A minibinder for a cyanobacterial-group tyrosine phosphatase domain

The starting design was a 64-residue, three-helix minibinder set against a tyrosine specific protein phosphatases domain-containing protein from the Cyanobacteriota/Melainabacteria group. All structures and binding effects described here, however plausible, were computed rather than measured.

Target sequence: MQKFATTIKNFRQVSAWLYRGGQPKEEEFEQLKALGIRTVVCLRWNMNAIKKERALAEKHGLNFISIPLSYWILPTRKEIERFFSILDDEAMRPIYVHCVHGADRTGAFCAMHRIKCDNWTADQAYEEMKQAGFHRFKVHQFKWAVYGFAHRLERERRNSQRTSTLSQSKT

Starting design: MSLEERVAKLRERFAEETKGFTPKEFNKAFDKVMKKYSSESSKELVEDVLEAFISLYEERFRNQ

Modelled complex:
């Protein structure tokens, strides 16, 4: 049962401390504060929108982090790593992550979170993206960014497991 | 042939096939190729193609 009645477009709870959705309207920042959100992570590219939102978030006593992602370009490894470094910082939590609609850029990053932290398959994470309104006929690159992330993570884990197993066989 | 060699050969081919593409055109070609390979090819080859496209994208559009 949903315990938070918000007007924020596409608002969803991902975990005990992670929320996702669309661009909050000016008046909706009070709703984020009332939910106990400490940090807003904005994935939008438009610098004027980012500057306006930073001022609004700070006015409401919220931390504001900008990771600008182009709508048409794959997220870089550096952008993905920055996202996870913010999520791993307990002082930042609870976190609200968003783009314009909360579906594409937000969907991709939340899918990567599911894969890395919840051990979901790429298929499971992609299904959640679709359920949250991912524009799968328009921004195909975000689907493949998620699958590429899963593939690279799986390969890294196999290589670490193989190395660790060899180290542990000491007879 | 090593993973790096397989991916490099695919990347060279895809670089030529997508020469001059905008990011939007590249993304569309990427999706079309992935859908074709996913329906017709082994998991290993699909993963090589996926890595080749991501690697090519990173080189072409993200090293600026």
């Amino acid at each position: 049962m949903q315990k938070f009645a918000t007007t924020i477009k596409n608002f969803r709870q991902v975990s005990a401390w992670l929320y996702r959705g669309g661009q909050p309207k000016e008046e909706e920042f009070e709703q984020l504060k009332a939910l106990g959100i400490r940090t807003v992570v904005c994935l939008r590219w438009n610098m004027n929108a980012i500057k306006k939102e930073r001022a609004l978030a700070e006015k409401h006593g919220l931390n504001f982090i900008s990771i600008p992602l182009s709508y048409w370009i794959l997220p870089t490894r550096k952008e993905i790593e920055r996202f996870f470094s913010i999520l791993d910082d307990e002082a930042m939590r609870p976190i609200y992550v968003h783009c314009v609609h909360g579906a594409d850029r937000t969907g991709a990053f939340c899918a990567m979170h599911r894969i890395k932290c919840d051990n979901w398959t790429a298929d499971q994470a992609y299904e959640e993206m679709k359920q949250a309104g991912f524009h799968r006929f328009k921004v195909h690159q975000f689907k493949w960014a998620v699958y590429g992330f899963a593939h690279r993570l799986e390969r890294e884990r196999r290589n670490s497991q193989r190395t660790s197993t060899l180290s542990q066989s000491k007879t | 042939m090593s993973l790096e060699e397989r991916v490099a050969k695919l990347r060279e081919r895809f670089a030529e096939e997508t020469k001059g593409f905008t990011p939007k055109e590249f993304n569309k070609a990427f999706d079309k190729v992935m859908k074709k390979y996913s329906s017709e090819s082994s998991k290993e080859l699909v993963e090589d193609v996926l890595e080749a496209f991501i690697s090519l994208y990173e080189e072409r559009f993200r090293n600026q």

The binder's second and third helices lay across the target's Trp72–Thr76 loop, its His140 region and the helix running from Gln141 to Arg155, whose far end met the binder's first helix. Each mutant was made from, and compared with, the best design so far, called the template. Substituted residues are always the binder's.

1. Asn27 to Gln came with Glu51 to Tyr. Asn27 had hydrogen-bonded to the target's Gln141 and Trp72 backbone, and Glu51 had formed salt bridges with its Arg152 and Arg155. My read on this mutant was a probable loss in affinity, and the template stayed. It could not be placed reliably on the target. A longer amide or a bulky ring may have fitted poorly, but their effects could not be separated.

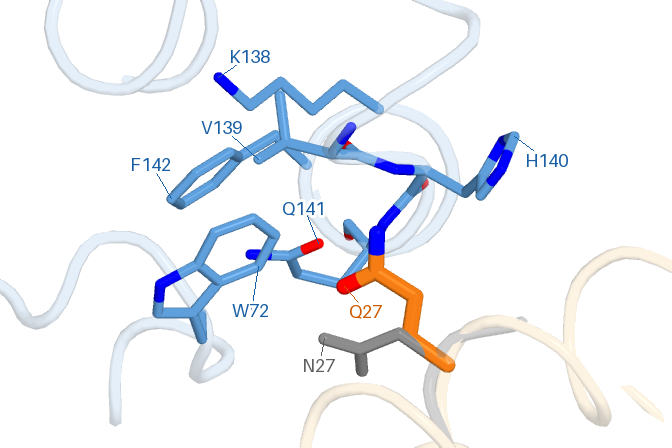
Asn27 to Gln, laid onto the earlier design's pose near target Trp72 and Gln141, with the old side chain gray, the new one orange and target residues blue. The close-ups each come from a single predicted structure, whose polar contacts are dashed; the text follows the consensus of the predictions, so the two can differ.

2. Ile54 to Gly came with Arg62 to Ile. Ile54 had rested against target Gly148, while Arg62 had touched target Ile73 and Thr76 and paired with Glu79. The pair was predicted to be unfavorable for binding and was dropped. No dependable binding mode emerged. Glycine at 54 would remove the cover over Gly148 and could loosen the binder's helix.

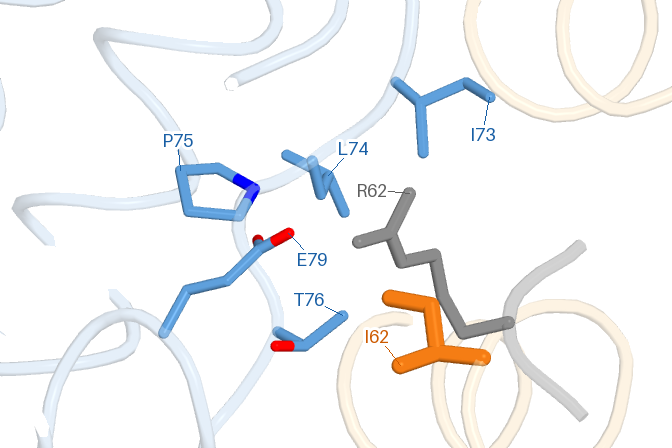
Arg62 to Ile beside target Ile73, Thr76 and Glu79.

3. Leu3 to Val came with Ile54 to Val. The old residues had touched target Arg155 and Gly148, respectively. Upon these substitutions, the complex was expected to form less readily, so neither was kept. Its arrangement was uncertain. Both side chains became shorter and may no longer have reached the target.

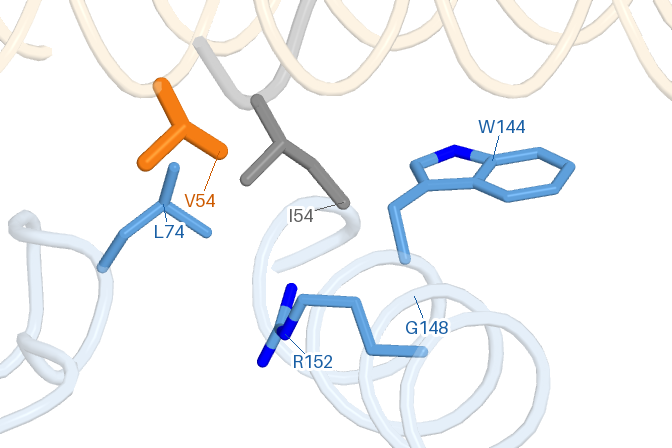
Ile54 to Val among target Leu74, Trp144, Gly148 and Arg152.

4. Leu3 to Phe came with Lys28 to Ile. Leu3 had leaned on target Arg155, and Lys28 had made no lasting contact. With these substitutions, predicted affinity increased greatly, and the mutant became the template. Phe3 reached target His151 as well as Arg155, while Ile28 stayed clear of the target. An aromatic ring suits such flat side chains, which offered a plausible explanation, though neither substitution was tested alone.

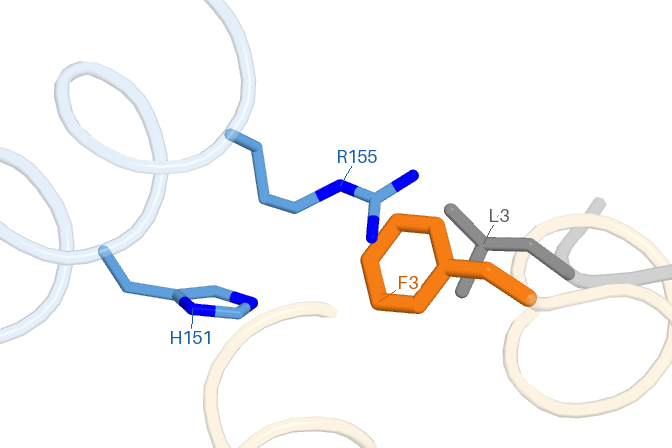
Leu3 to Phe beside target His151 and Arg155.

5. Tyr57 to His was made alone. Tyr57 had lain against target Ile73 and Leu74 and hydrogen-bonded to the Leu74 backbone. The computed verdict was a much improved binder, which became the template. His57 touched the same residues, without the hydrogen bond in this model. The binder's Ile54 now reached Leu74 and its Phe61 reached Ile73, suggesting that the smaller ring let the helix settle closer to the loop.

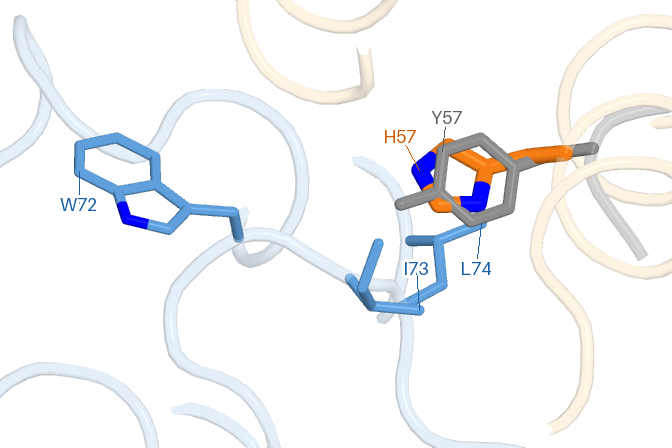
Tyr57 to His beside target Trp72, Ile73 and Leu74.

6. Arg62 to Gly removed a side chain that no longer held any regular contact in the template. I read this as probably no real difference in affinity, and the template stood. Gly62 grazed target Thr76, and the binder's Glu58 gained a hydrogen bond to the target's Arg77 backbone, while Asp31 lost its bond to target His140. The tail arginine appeared dispensable.

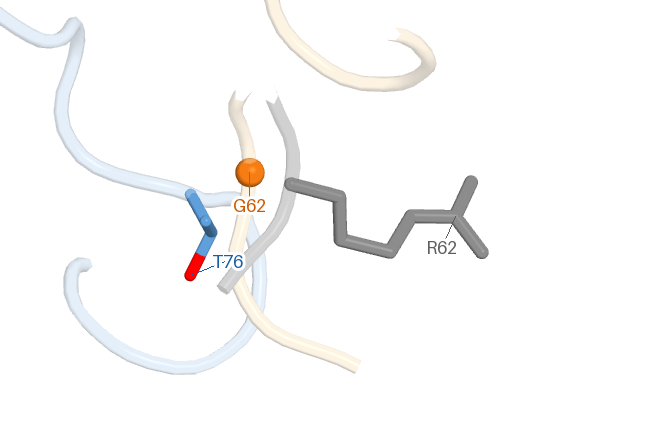
Arg62 to Gly near target Thr76.

7. Asp31 to Leu replaced a residue that had touched target His140 and hydrogen-bonded to both it and Trp144. The substitution was predicted to be strongly unfavorable for binding and was discarded. Leu31 still touched His140 but could make neither bond. The binder's Asn27 also lost its bond to Gln141 and Ile54 its contact with Leu74, though His57 regained its backbone bond. Nonpolar contact apparently could not replace the carboxylate.

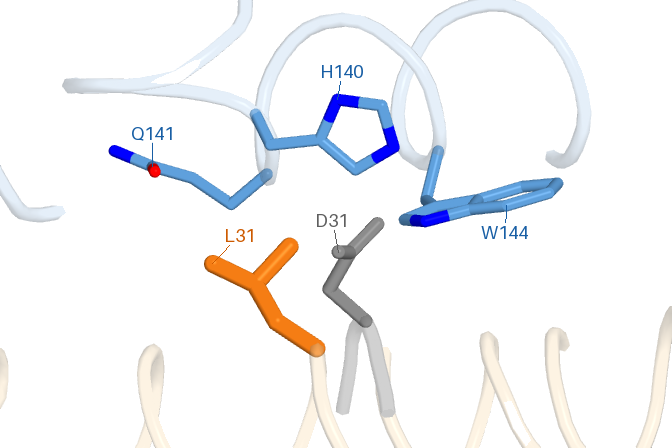
Asp31 to Leu among target His140, Gln141 and Trp144.

8. Asp31 to Tyr changed the same partner of target His140 and Trp144. The complex was predicted to form far less readily, and Asp31 was retained. Tyr31 lay against His140 with neither hydrogen bond. Its hydroxyl presumably sat too far out, so both replacements pointed to a need for a short hydrogen-bond acceptor.

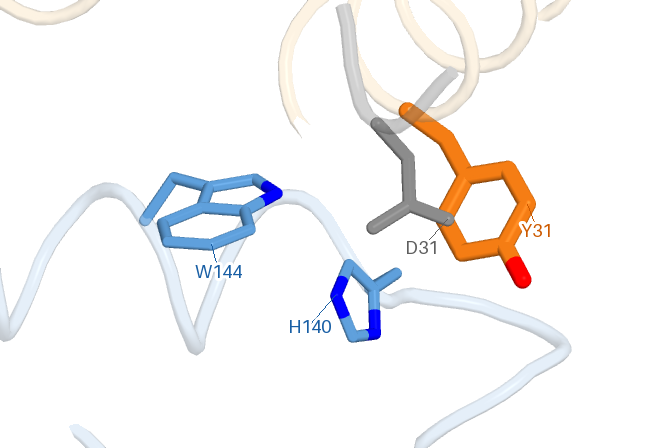
Asp31 to Tyr beside target His140 and Trp144.

9. Asn27 to Ala came with Val49 to Ala. Asn27 had bonded to the target's Gln141 and Trp72 backbone, while Val49 lay outside the interface. Expected affinity increased, and this mutant became the template. Ala27 nestled against Trp72 and Gln141, and Ala49 made no contact. The binder's Ile28 gained target Val139 and its Phe30 gained Leu74 and Gln141, although Asp31 lost a bond to His140 and Ile54 lost Leu74. A small residue at 27 may have allowed a closer approach, but Ala49 could also have contributed.

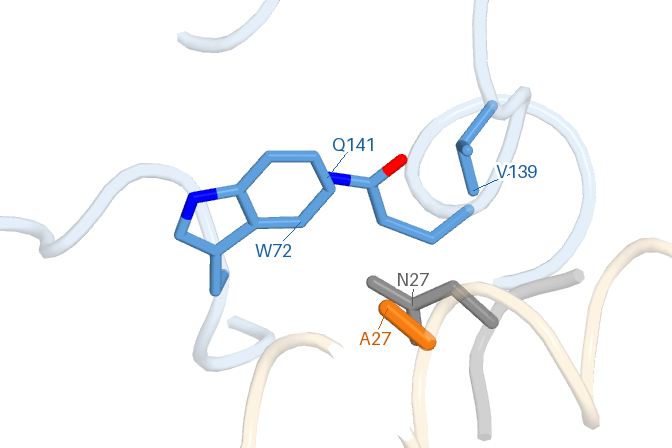
Asn27 to Ala among target Trp72, Val139 and Gln141.

10. Lys35 to Glu reversed the charge of a residue resting on target His140. The predicted verdict was an equivalent binder, and the template was unchanged. Glu35 formed a salt bridge with target Lys143 and touched Trp144. Contacts near the binder's tail shifted, and Glu58 lost its bridge to target Arg152. The new ion pair may have been offset, or too exposed to matter.

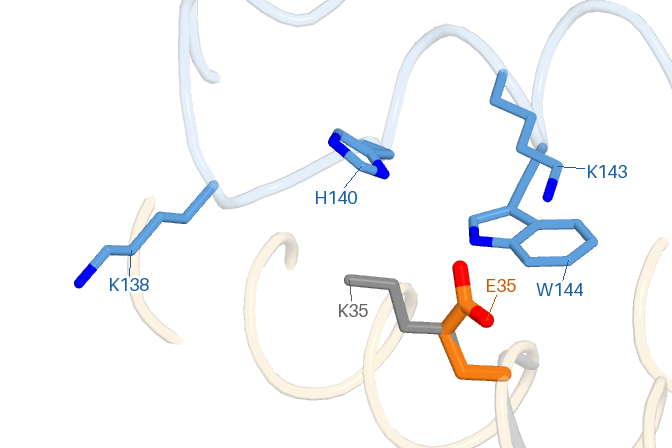
Lys35 to Glu near target His140, Lys143 and Trp144.

11. Phe3 to Arg came with Lys35 to Asn. Phe3 had covered target His151 and Arg155, and Lys35 had touched His140. My read was a probable loss in affinity, so both were dropped. Arg3 put a positive charge beside Arg155 and lost His151, while Asn35 only brushed Trp144. The binder's Glu47 lost its bond to His151, and Glu51 and Glu58 their bridges to Arg152. Repulsion at position 3 was the likelier cause, since position 35 had tolerated a charge reversal.

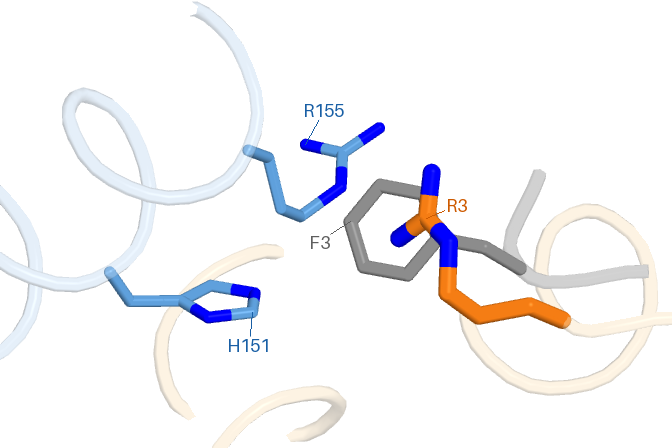
Phe3 to Arg beside target His151 and Arg155.

12. Glu51 to Asp came with Arg60 to Leu. Glu51 had paired with target Arg152, and Arg60 had no regular partner on the target. The pair was computed to be neutral for binding and was not adopted. Asp51 only skimmed His151, and Leu60 stayed away. Glu58 also lost Arg152 while making contact with Thr76, suggesting that the bridges to this arginine contributed little.

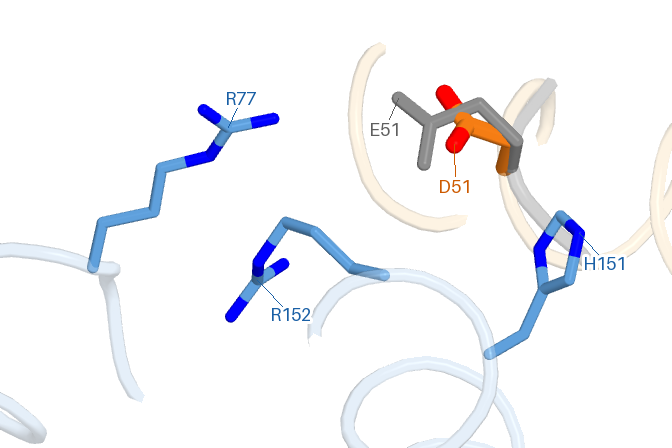
Glu51 to Asp near target Arg77, His151 and Arg152.

13. Leu50 to Arg replaced a residue lying over target Trp144, Tyr147 and Gly148. The modelled complex formed about as readily, and Leu50 stayed. Arg50 touched the same residues, though the binder's Phe30 lost Gln141, and Asp31 and Ser38 lost close contact with Trp144. Arginine's flexible hydrocarbon stem probably stood in for leucine.

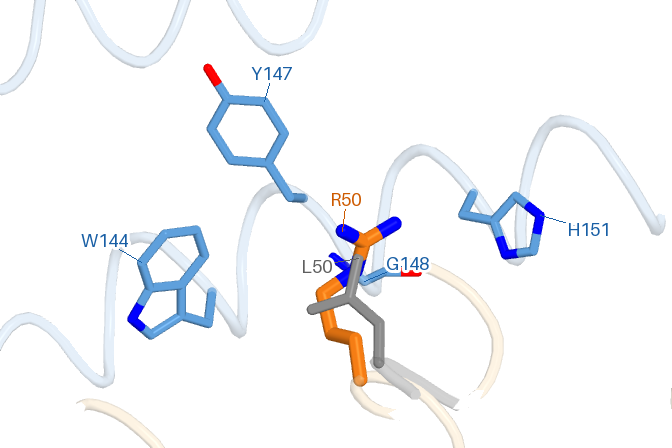
Leu50 to Arg over target Trp144, Tyr147 and Gly148.

14. Met34 to Arg changed another residue resting on target Trp144. Predicted affinity decreased sharply, and the substitution was rejected. The mutant had no trustworthy placement on the target. Position 34 may have been too enclosed to accept a charge, particularly with target Lys143 nearby.

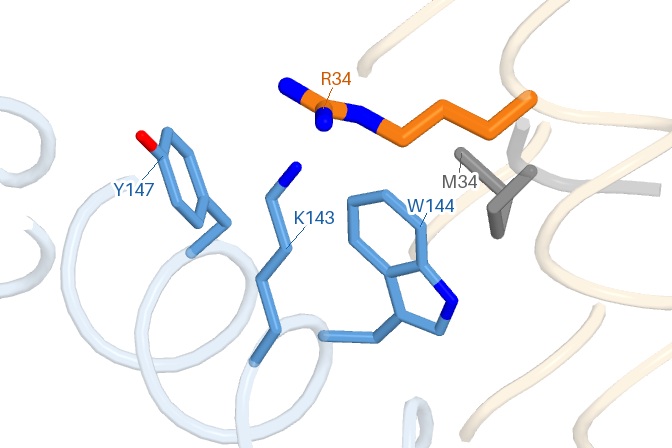
Met34 to Arg near target Lys143, Trp144 and Tyr147.

15. Glu4 to Gln neutralized a residue in glancing contact with target Arg155. The computed verdict was an equivalent binder, leaving the template as it was. Gln4 made no lasting contact, so the original probably counted for little.

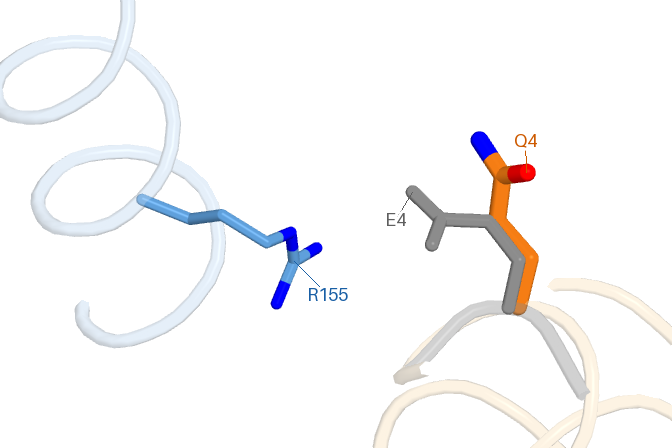
Glu4 to Gln near target Arg155.

16. Lys24 to Phe came with Phe30 to Val. Lys24 had lain along target Trp72, and Phe30 had spanned Leu74, Gln141 and Trp144. I read this as a probable large loss in affinity, and neither was kept. The binding mode was left unresolved. Valine could hardly fill the space of the ring at 30, though Phe24 may also have interfered.

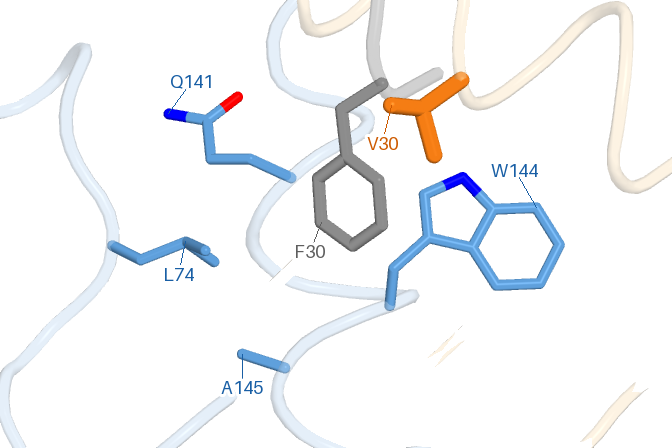
Phe30 to Val among target Leu74, Gln141, Trp144 and Ala145.

17. Glu4 to Gln returned alongside Glu47 to Arg. Glu4 had grazed target Arg155, and Glu47 had hydrogen-bonded to His151 while sitting near the like-charged Glu154. The pair was predicted to be unfavorable for binding and was dropped. Gln4 again made no contact. Arg47 touched His151 without the bond, and the binder's Phe30 and Ser38 lost Gln141 and Trp144, respectively. Since Gln4 alone had been neutral, Arg47 was the probable cause, the lost bond perhaps outweighing any relief of repulsion.

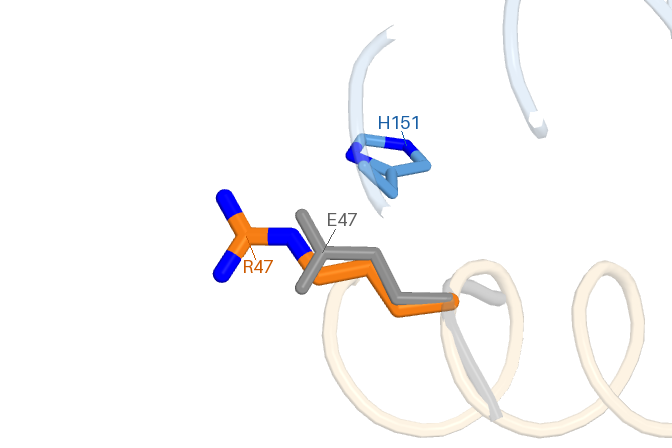
Glu47 to Arg beside target His151.

18. Lys24 to Leu came with Leu50 to Phe. Lys24 had touched target Trp72, and Leu50 had covered Trp144, Tyr147 and Gly148. The complex was expected to form far less readily, and the template stood. No reliable arrangement was found. A rigid ring may have crowded a site that accepted flexible arginine. Alternatively, Lys24 may have mattered, since both mutants lacking it fared badly.

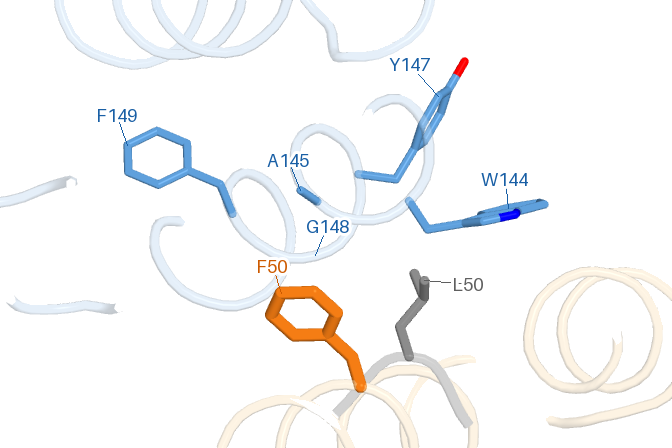
Leu50 to Phe among target Trp144, Tyr147, Gly148 and Phe149.

19. Ser38 to Met lengthened a side chain touching target Trp144. Predicted affinity stayed about level, and Ser38 was retained. Met38 reached Tyr147 as well, but the binder's Phe3 lost His151 and Glu58 lost Arg152 as contacts near the tail shifted. The gains and losses may have cancelled.

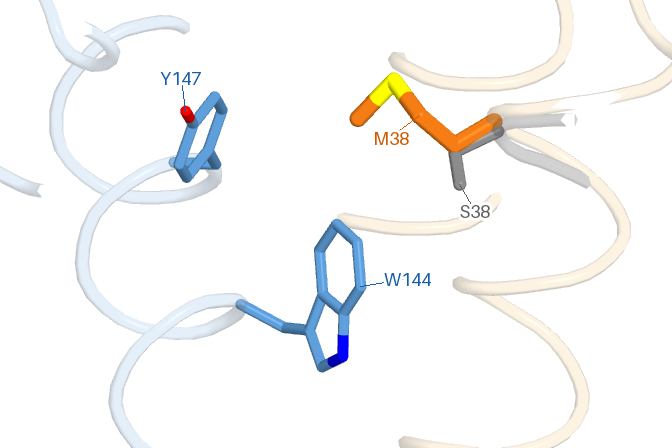
Ser38 to Met beside target Trp144 and Tyr147.

The best design overall was mutant 9, carrying Leu3 to Phe, Asn27 to Ala, Lys28 to Ile, Val49 to Ala and Tyr57 to His. It was predicted to bind far better than the starting design. Its interface was confidently modelled, with hydrogen bonds from Asp31 to the target's Trp144 and His140 backbone, and from His57 to the Leu74 backbone.

Final design: MSFEERVAKLRERFAEETKGFTPKEFAIAFDKVMKKYSSESSKELVEDALEAFISLHEERFRNQ

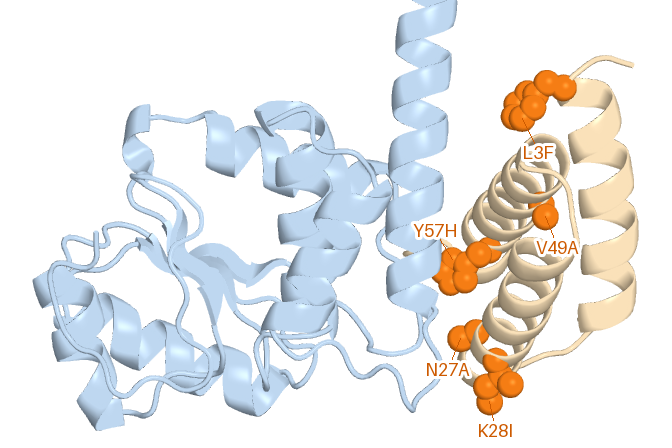
The final complex, with the target pale blue, the binder pale orange and side chains that differ from the start as orange spheres.

The predictions favored a binder that surrounded target Trp144 with a short acceptor at 31 (Asp), an uncharged, flexible chain at 34 (Met) and leucine or arginine at 50. Against the target's Trp72–Leu74 loop, they clearly preferred histidine to tyrosine at 57. At His151, they favored keeping Glu47. Paired substitutions gave weaker support for an aromatic ring at 3, a small residue at 27, and keeping Lys24, Phe30 and Ile54. They argued against leucine or tyrosine at 31, arginine at 34 or 47 and, less certainly, positive charge at 3 or a rigid ring at 50. Positions 4, 35, 38, 60 and 62 tolerated change, and the salt bridges to target Lys143 and Arg152 seemed to add little to predicted affinity.